# Mutating an antibody Fv against a Paenibacillus TlpA-family protein

Target, a TlpA disulfide reductase family protein from Paenibacillus (possibly one domain of it): MQEGDKQYGVDGAREKPVILNFWASWCDPCQQEAPELNKLAMKYSKVLDVYGINVTSQDYKPNAERFVKKYMLTFPVLYDLKGQIFDKYNGAVFPTNVLIDKNGIISEIILGVLSAEELEKKIIALTGS

Starting antibody Fv: VH: EVQLVESGGGLVKPGGSLKLSCAASGFTFSDYDMSWVRQSPEKRLEWVAEVEPVFGVSYYPDTLTGRFTISRDNAKNTLYLEMTSLRSEDTAMYYCASLTSSTAYWGQGTLVTVSA VL: DIVMTQSPSSLAVSVGEKVTMSCRSSQSLTYGDDDYGLLAWFQQKPGQSPKMLIYWASTRYSGVPDRFTGSGSGTDFTLTISSVQAEDLAVYYCKQDLNEYTFGGGTKLEIK

A model of the two together, with the target as the first chain:
Amino acid sequence: MQEGDKQYGVDGAREKPVILNFWASWCDPCQQEAPELNKLAMKYSKVLDVYGINVTSQDYKPNAERFVKKYMLTFPVLYDLKGQIFDKYNGAVFPTNVLIDKNGIISEIILGVLSAEELEKKIIALTGS
Amino acid sequence: EVQLVESGGGLVKPGGSLKLSCAASGFTFSDYDMSWVRQSPEKRLEWVAEVEPVFGVSYYPDTLTGRFTISRDNAKNTLYLEMTSLRSEDTAMYYCASLTSSTAYWGQGTLVTVSA
Amino acid sequence: DIVMTQSPSSLAVSVGEKVTMSCRSSQSLTYGDDDYGLLAWFQQKPGQSPKMLIYWASTRYSGVPDRFTGSGSGTDFTLTISSVQAEDLAVYYCKQDLNEYTFGGGTKLEIK
Repeated sequence: MQEGDKQYGVDGAREKPVILNFWASWCDPCQQEAPELNKLAMKYSKVLDVYGINVTSQDYKPNAERFVKKYMLTFPVLYDLKGQIFDKYNGAVFPTNVLIDKNGIISEIILGVLSAEELEKKIIALTGS
Repeated sequence: EVQLVESGGGLVKPGGSLKLSCAASGFTFSDYDMSWVRQSPEKRLEWVAEVEPVFGVSYYPDTLTGRFTISRDNAKNTLYLEMTSLRSEDTAMYYCASLTSSTAYWGQGTLVTVSA
Repeated sequence: DIVMTQSPSSLAVSVGEKVTMSCRSSQSLTYGDDDYGLLAWFQQKPGQSPKMLIYWASTRYSGVPDRFTGSGSGTDFTLTISSVQAEDLAVYYCKQDLNEYTFGGGTKLEIK
């Protein structure tokens, strides 16, 4: 049965909603977002999974590794070496945050950075916290 | 207490196929990239395949593209390597591994021998 | 395709001697002002799987004794064992982490 007007982001049902954070090390808004996303990922870790996805095809891996170390990121980081994951989400800008509910359905795609307060509101709505 | 346990190796004739399995425990399998690395009889180490944990996107060296397929089942904490069109040069110890720039987990390996 | 070249291919030393072995990459594994590289050293004892000794060119992995020191930058890296012990008999491999992992050919350390 198709949900008709829903777009699935990951492989079906999950125990927690997911945020996929697409970033590049040279991206100034990504640098602004990183500390706040890291704090929120820790704060909501029991109810939310965050994956940082470095779009390595548009970056330089040593700089991306430096970024992860500089901001002490605590959530898993994936290196999209050929850009295949970013392309799957029709990615065009950094940062891009894809919010996916526990049923694997994309709830929202956020282009660009939000304030910490707005991002937290989105997380609360996504997780039902 | 990280454990990676490979199975499925054995003797196969040239042109044959094998599917290797790796059972993982002691860590959150669904958070880690997983790889196969092989070691020839001459002790050379060669990365063979990698699969990322979220979307199942796989990566291979150019020389092996089309013959080997890596896959994973996060619900079963299991990594697979399907090998086809096997050649004598594929004779090696095949290790299940999770490798980053700062961490390494290795299994004990499973031996694949390709011989007439 | 980043080629990793190790030298020497083998060496034999007595317990207590200092050992130095080399790893060279076909392109730089470091960038900008930061001087750590995306290079790791592994030890493989007979009959065992490889184990990480050093990562980011010079950082010791958990539990690795102080006698193991990694150094170098750019394209040239060195593993030093300050006072070899009998249990250090192994093949030592370097691995680059910049692009699609490649390993060096290994340096076999034998104890006289």

The site spanned helices, strands and loops of the target. In the starting design, the heavy chain (HC) used CDR-H2 to cover a largely hydrophobic patch that included target L20, Y51, L78 and I85. The light chain (LC) used CDR-L1 and CDR-L3 to meet the more polar stretch from target Y60 to R66.

All structures and effects described here are predictions from a structural model, plausible but not verified by experiment. Numbering is sequential along each chain and follows no antibody scheme. Antibody residues carry HC or LC, and residues without a prefix belong to the target. Each mutant was compared with its parent, the best design up to that point.

## LC Y31→K

LC Y31→K was predicted to destabilize the complex. The CDR-L1 tyrosine had rested against Y60 and N63, whereas the lysine mutant could not be placed reliably on the target. A flexible, charged chain is probably a poor substitute for a flat ring here, especially with the positive R66 nearby. The tyrosine stayed.

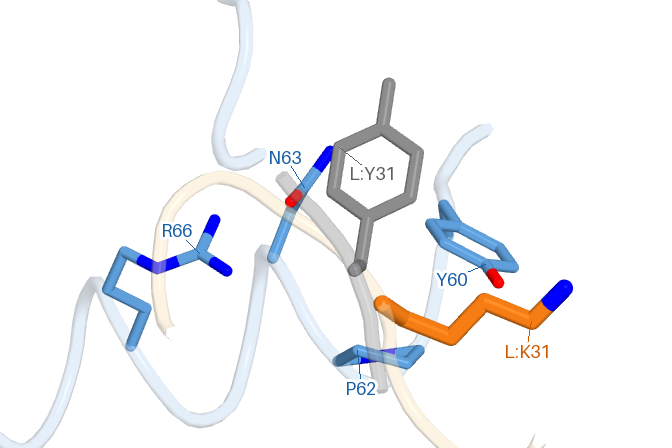
LC Y31→K overlaid on the parent's pose near Y60, P62, N63 and R66, with the old side chain gray, the new one orange and target residues blue. In every panel, a dashed line is a polar contact in that particular model; the description keeps to bonds found in a majority of the models.

## LC L38→S

The model predicted that LC L38→S would stabilize the complex. The leucine, in CDR-L1, had lain against P62, and the serine only grazed K61, P62 and E65. The gains came elsewhere: HC S101 reached E65, and LC W56 reached E65 and K69. Removing bulk may have let the target helix settle closer to the surrounding loops. This mutant became the parent.

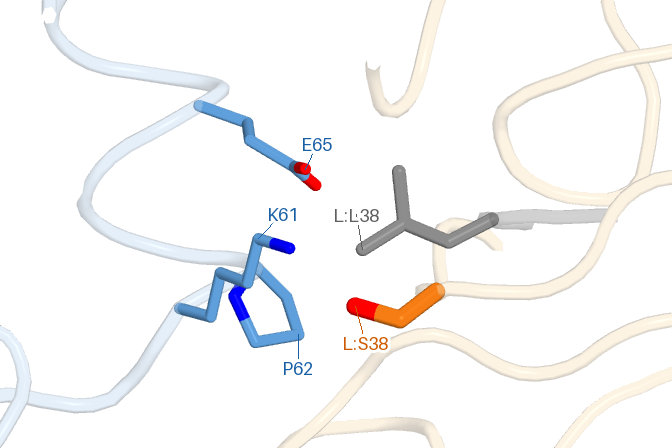
LC L38→S with target K61, P62 and E65.

## LC L98→Y

With LC L98→Y, in CDR-L3, the predicted effect was destabilizing. The leucine had fitted against Y60 and P62, but the tyrosine mutant gave no dependable binding geometry. The longer, rigid ring may not have had room beside those residues, and leucine was retained.

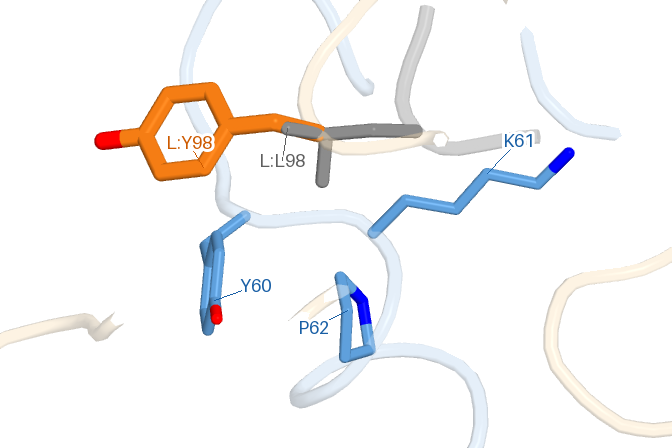
LC L98→Y with target Y60, K61 and P62.

## LC S38→I

LC S38→I was expected to destabilize the complex. Serine had sat lightly beside K61, P62 and E65, and with isoleucine the model could not settle on a pose. Both leucine and isoleucine had thus fared worse than serine, which suggests that this position needed a small or polar side chain more than it needed hydrophobic contact. The serine was kept.

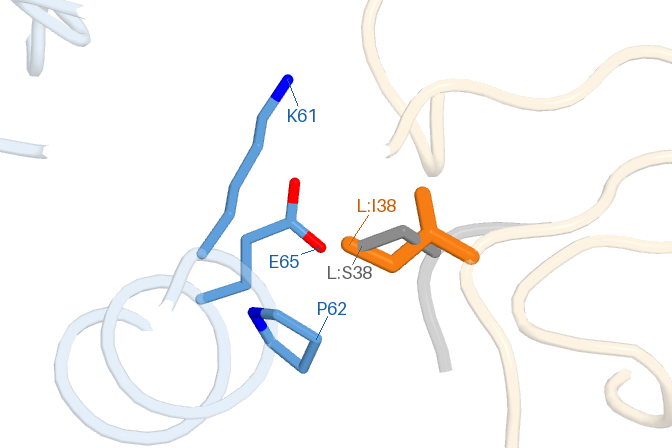
LC S38→I with target K61, P62 and E65.

## LC T30→F

A destabilized complex was predicted for LC T30→F. This CDR-L1 threonine had taken part in a backbone hydrogen bond with Y60, and the mutant's placement was uncertain. A large aromatic group might have disturbed the loop shape that supported the bond. The mutation was dropped.

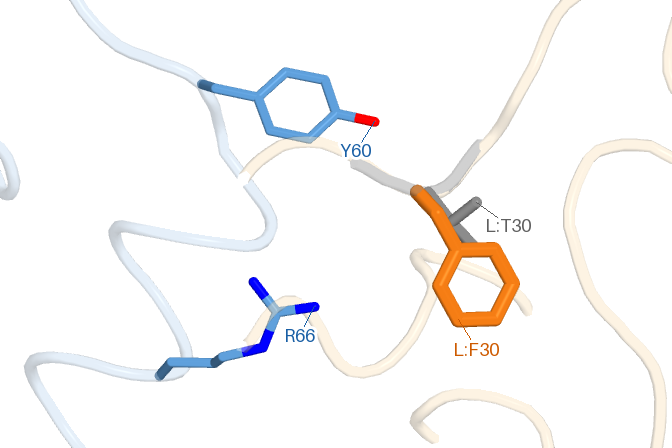
LC T30→F overlaid on the parent's pose, with target Y60 and R66.

## LC T30→N

LC T30→N was also predicted to destabilize the complex. Again, the parent's backbone hydrogen bond with Y60 gave way to a model with no trustworthy pose. Asparagine is polar and close to threonine in size, so bulk alone could not account for both results. Threonine's β-branched shape, which both replacements lack, may have helped hold the loop, and it remained in place.

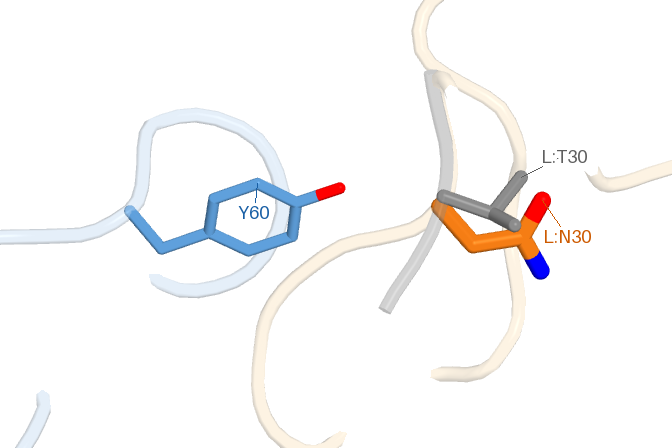
LC T30→N overlaid on the parent's pose, with target Y60.

## LC Y36→D

The computed effect of LC Y36→D was to destabilize the complex. The CDR-L1 tyrosine had lain against R66, while the aspartate mutant could not be positioned with confidence. An acid might seem a natural partner for arginine, but aspartate is short, offers no ring for the arginine to lie on, and could be repelled by the nearby E65. The parent was unchanged.

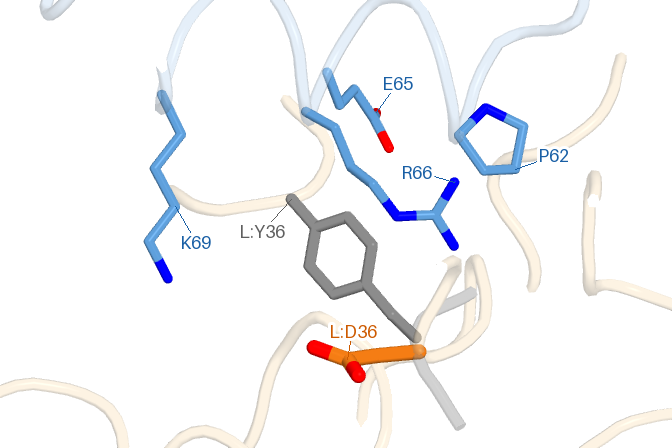
LC Y36→D with target P62, E65, R66 and K69.

## LC L98→V

LC L98→V left the predicted stability about the same. Valine kept the leucine's contact with Y60 but no longer reached P62. The backbone hydrogen bond between LC Y31 and Y60 was lost, as was the hydrogen bond from LC W56 to E65, with no evident cost. Taken with the tyrosine mutant, this suggested that the position tolerated a smaller aliphatic group better than a larger aromatic one. Leucine was carried forward.

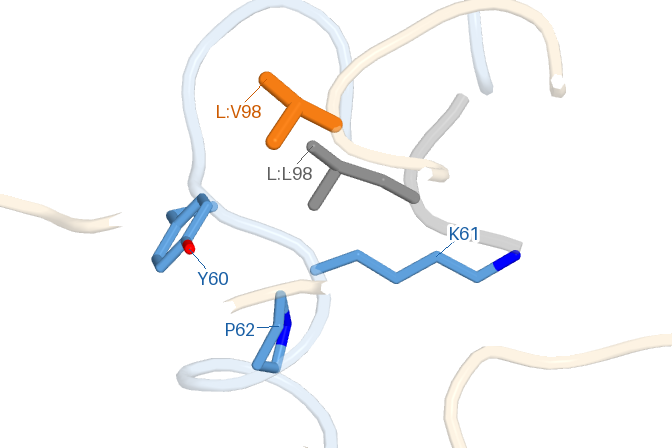
LC L98→V with target Y60, K61 and P62.

## HC D31→N

HC D31→N, in CDR-H1, was predicted neither to stabilize nor to destabilize the complex appreciably. Like the aspartate, asparagine formed a hydrogen bond with Y51 and touched P76. The negative charge was apparently unnecessary, since an amide of similar shape can also bond to a tyrosine hydroxyl. With nothing gained, the aspartate stayed.

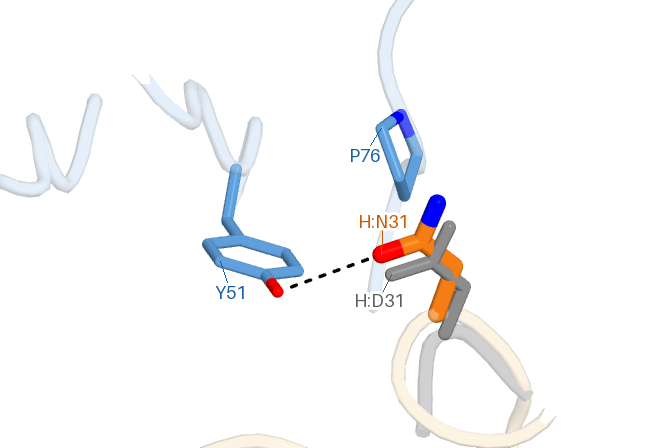
HC D31→N with target Y51 and P76.

## HC Y59→F

HC Y59→F was predicted to stabilize the complex greatly. The CDR-H2 tyrosine had only skimmed Y79, D80, L81, K82 and Q84, whereas phenylalanine nestled against D80, L81, K82 and Q84. The two differ only by a hydroxyl, which takes up room and is costly to bury without a partner. Removing it may have allowed the ring to move in.

The pose shifted as well. HC D33 gained a salt bridge with K61, HC E50 met L81, and HC F55 met Y51. Meanwhile HC D31 lost its contacts with Y51 and P76, and HC P53 left L78. The benefit therefore probably reflected the rearranged interface as well as the ring itself. This mutant became the parent.

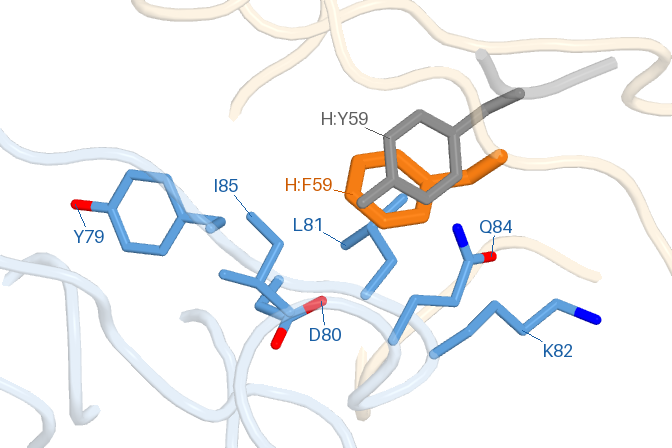
HC Y59→F with target Y79, D80, L81, K82, Q84 and I85.

## LC E100→T

For LC E100→T, the prediction was a stabilized complex. The CDR-L3 glutamate had both touched K82 and formed a salt bridge with it, and threonine kept only the contact. The contacts alone did not explain the gain. One possibility is that the salt bridge did not repay the cost of desolvating and immobilizing a long, charged side chain. The threonine was adopted into the parent.

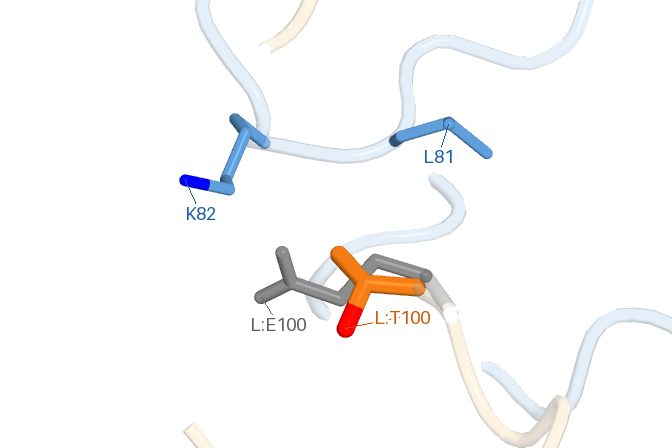
LC E100→T with target L81 and K82.

## HC T100→I

HC T100→I was predicted to destabilize the complex severely. The CDR-H3 threonine had been in marginal contact with E65, and isoleucine instead leaned on Y79. HC D33 gained a hydrogen bond to the backbone of Y79, HC E52 met I85, and HC P53 returned to L78.

However, HC S58 lost its backbone hydrogen bond with Q84, HC S101 left P62, and LC D34 lost its hydrogen bond with N63. The larger, nonpolar side chain seems to have drawn the antibody toward the target's strands at the expense of its hold on the helices. Threonine was retained.

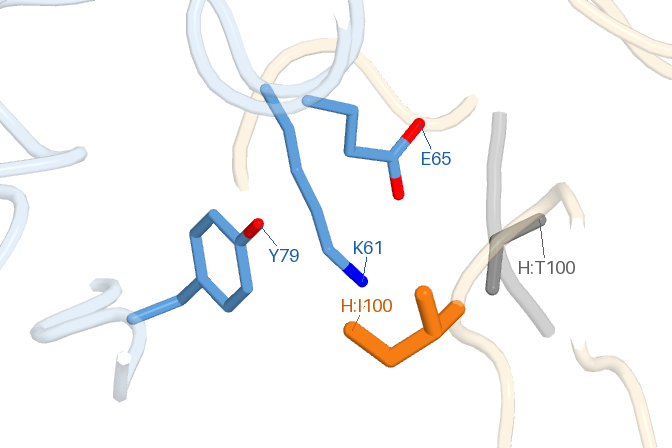
HC T100→I with target K61, E65 and Y79.

## HC F55→Y

A large destabilization was computed for HC F55→Y. The CDR-H2 phenylalanine had sat against L20, Y51 and L78, and the tyrosine mutant had no convincing placement. The added hydroxyl probably had neither room nor a good partner in this hydrophobic patch. As at HC position 59, the model preferred the plain ring, which was kept.

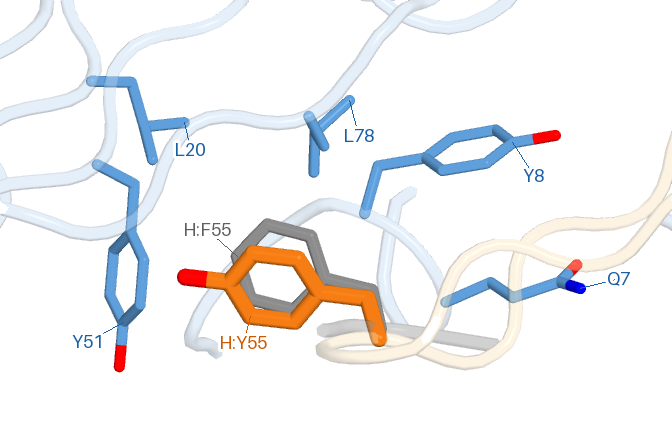
HC F55→Y overlaid on the parent's pose, with target Q7, Y8, L20, Y51 and L78.

## LC S28→R

LC S28→R made little difference to the predicted stability. Serine and arginine alike only brushed Y60. This CDR-L1 position lay at the rim of the interface, where a long, charged side chain could presumably remain in solvent. The mutation was not carried forward.

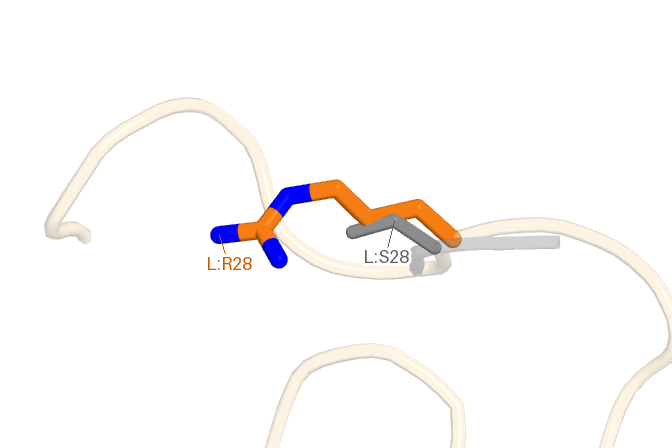
LC S28→R, with no target residue close enough to be drawn.

## LC L29→H

The model predicted that LC L29→H would destabilize the complex. Neither side chain made more than slight contact with Y60. Around the histidine, LC Q27 gained a hydrogen bond with Y60, LC S28 a backbone hydrogen bond with Y60, and LC Y31 a hydrogen bond with W26, while LC N99 lost contact with S57.

These changes did not readily explain the result. A hydrophobic residue in this part of CDR-L1 often anchors the loop to its own domain, and a polar histidine may have done so less well. The leucine stayed.

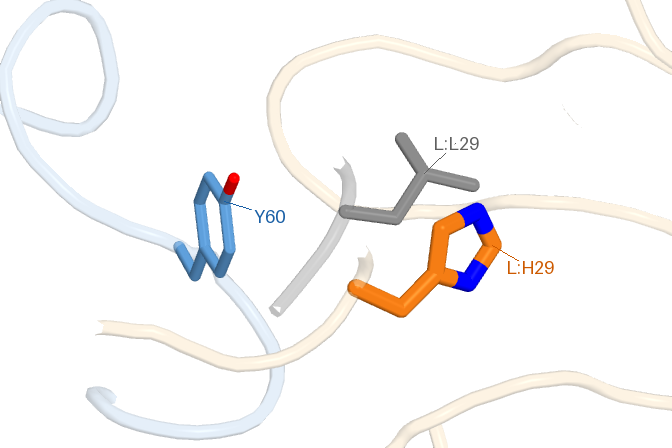
LC L29→H with target Y60.

## The best design

The best design carried LC L38→S, HC Y59→F and LC E100→T. It was predicted to form a far more stable complex than the starting Fv, and its interface was modelled with confidence.

Its sequence: VH: EVQLVESGGGLVKPGGSLKLSCAASGFTFSDYDMSWVRQSPEKRLEWVAEVEPVFGVSFYPDTLTGRFTISRDNAKNTLYLEMTSLRSEDTAMYYCASLTSSTAYWGQGTLVTVSA VL: DIVMTQSPSSLAVSVGEKVTMSCRSSQSLTYGDDDYGSLAWFQQKPGQSPKMLIYWASTRYSGVPDRFTGSGSGTDFTLTISSVQAEDLAVYYCKQDLNTYTFGGGTKLEIK

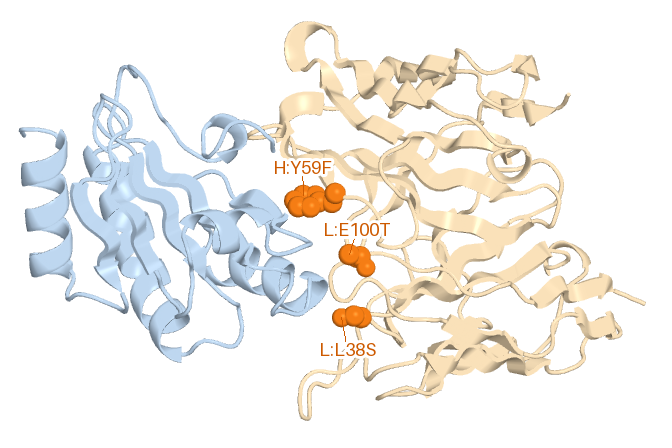
The whole final complex, with the target pale blue, the antibody pale orange and the side chains that differ from the start as orange spheres.

## What this target wants from a binder

The predictions favored aromatic rings without hydroxyls in CDR-H2: HC F55 on L20, Y51 and L78, and HC F59 along D80, L81, K82 and Q84. Tyrosine fared far worse at both positions. HC V54 and HC V57 extended the hydrophobic contact, though neither was mutated.

Around Y60 to R66, they favored tyrosines at LC 31 and LC 36, a modest aliphatic residue at LC 98, and a small serine at LC 38 beside P62. They also favored keeping LC L29, LC T30 and HC T100, which may matter for loop shape and fit more than for side-chain contact with the target.

Charge appeared useful only selectively. The best model paired HC D33 with K61 and HC D62 with K82, although neither pairing was tested by mutation. At LC 100, also beside K82, neutral threonine was preferred to glutamate. LC 28 tolerated a substitution, as did HC 31 before the pose shifted.

The predictions argued against bulky hydrophobic residues at LC 38 and HC 100, a tyrosine at LC 98, and trading the CDR-L1 tyrosines for charged residues. Added contacts alone were a poor guide, since the model preferred several smaller side chains and rejected mutants that gained hydrogen bonds.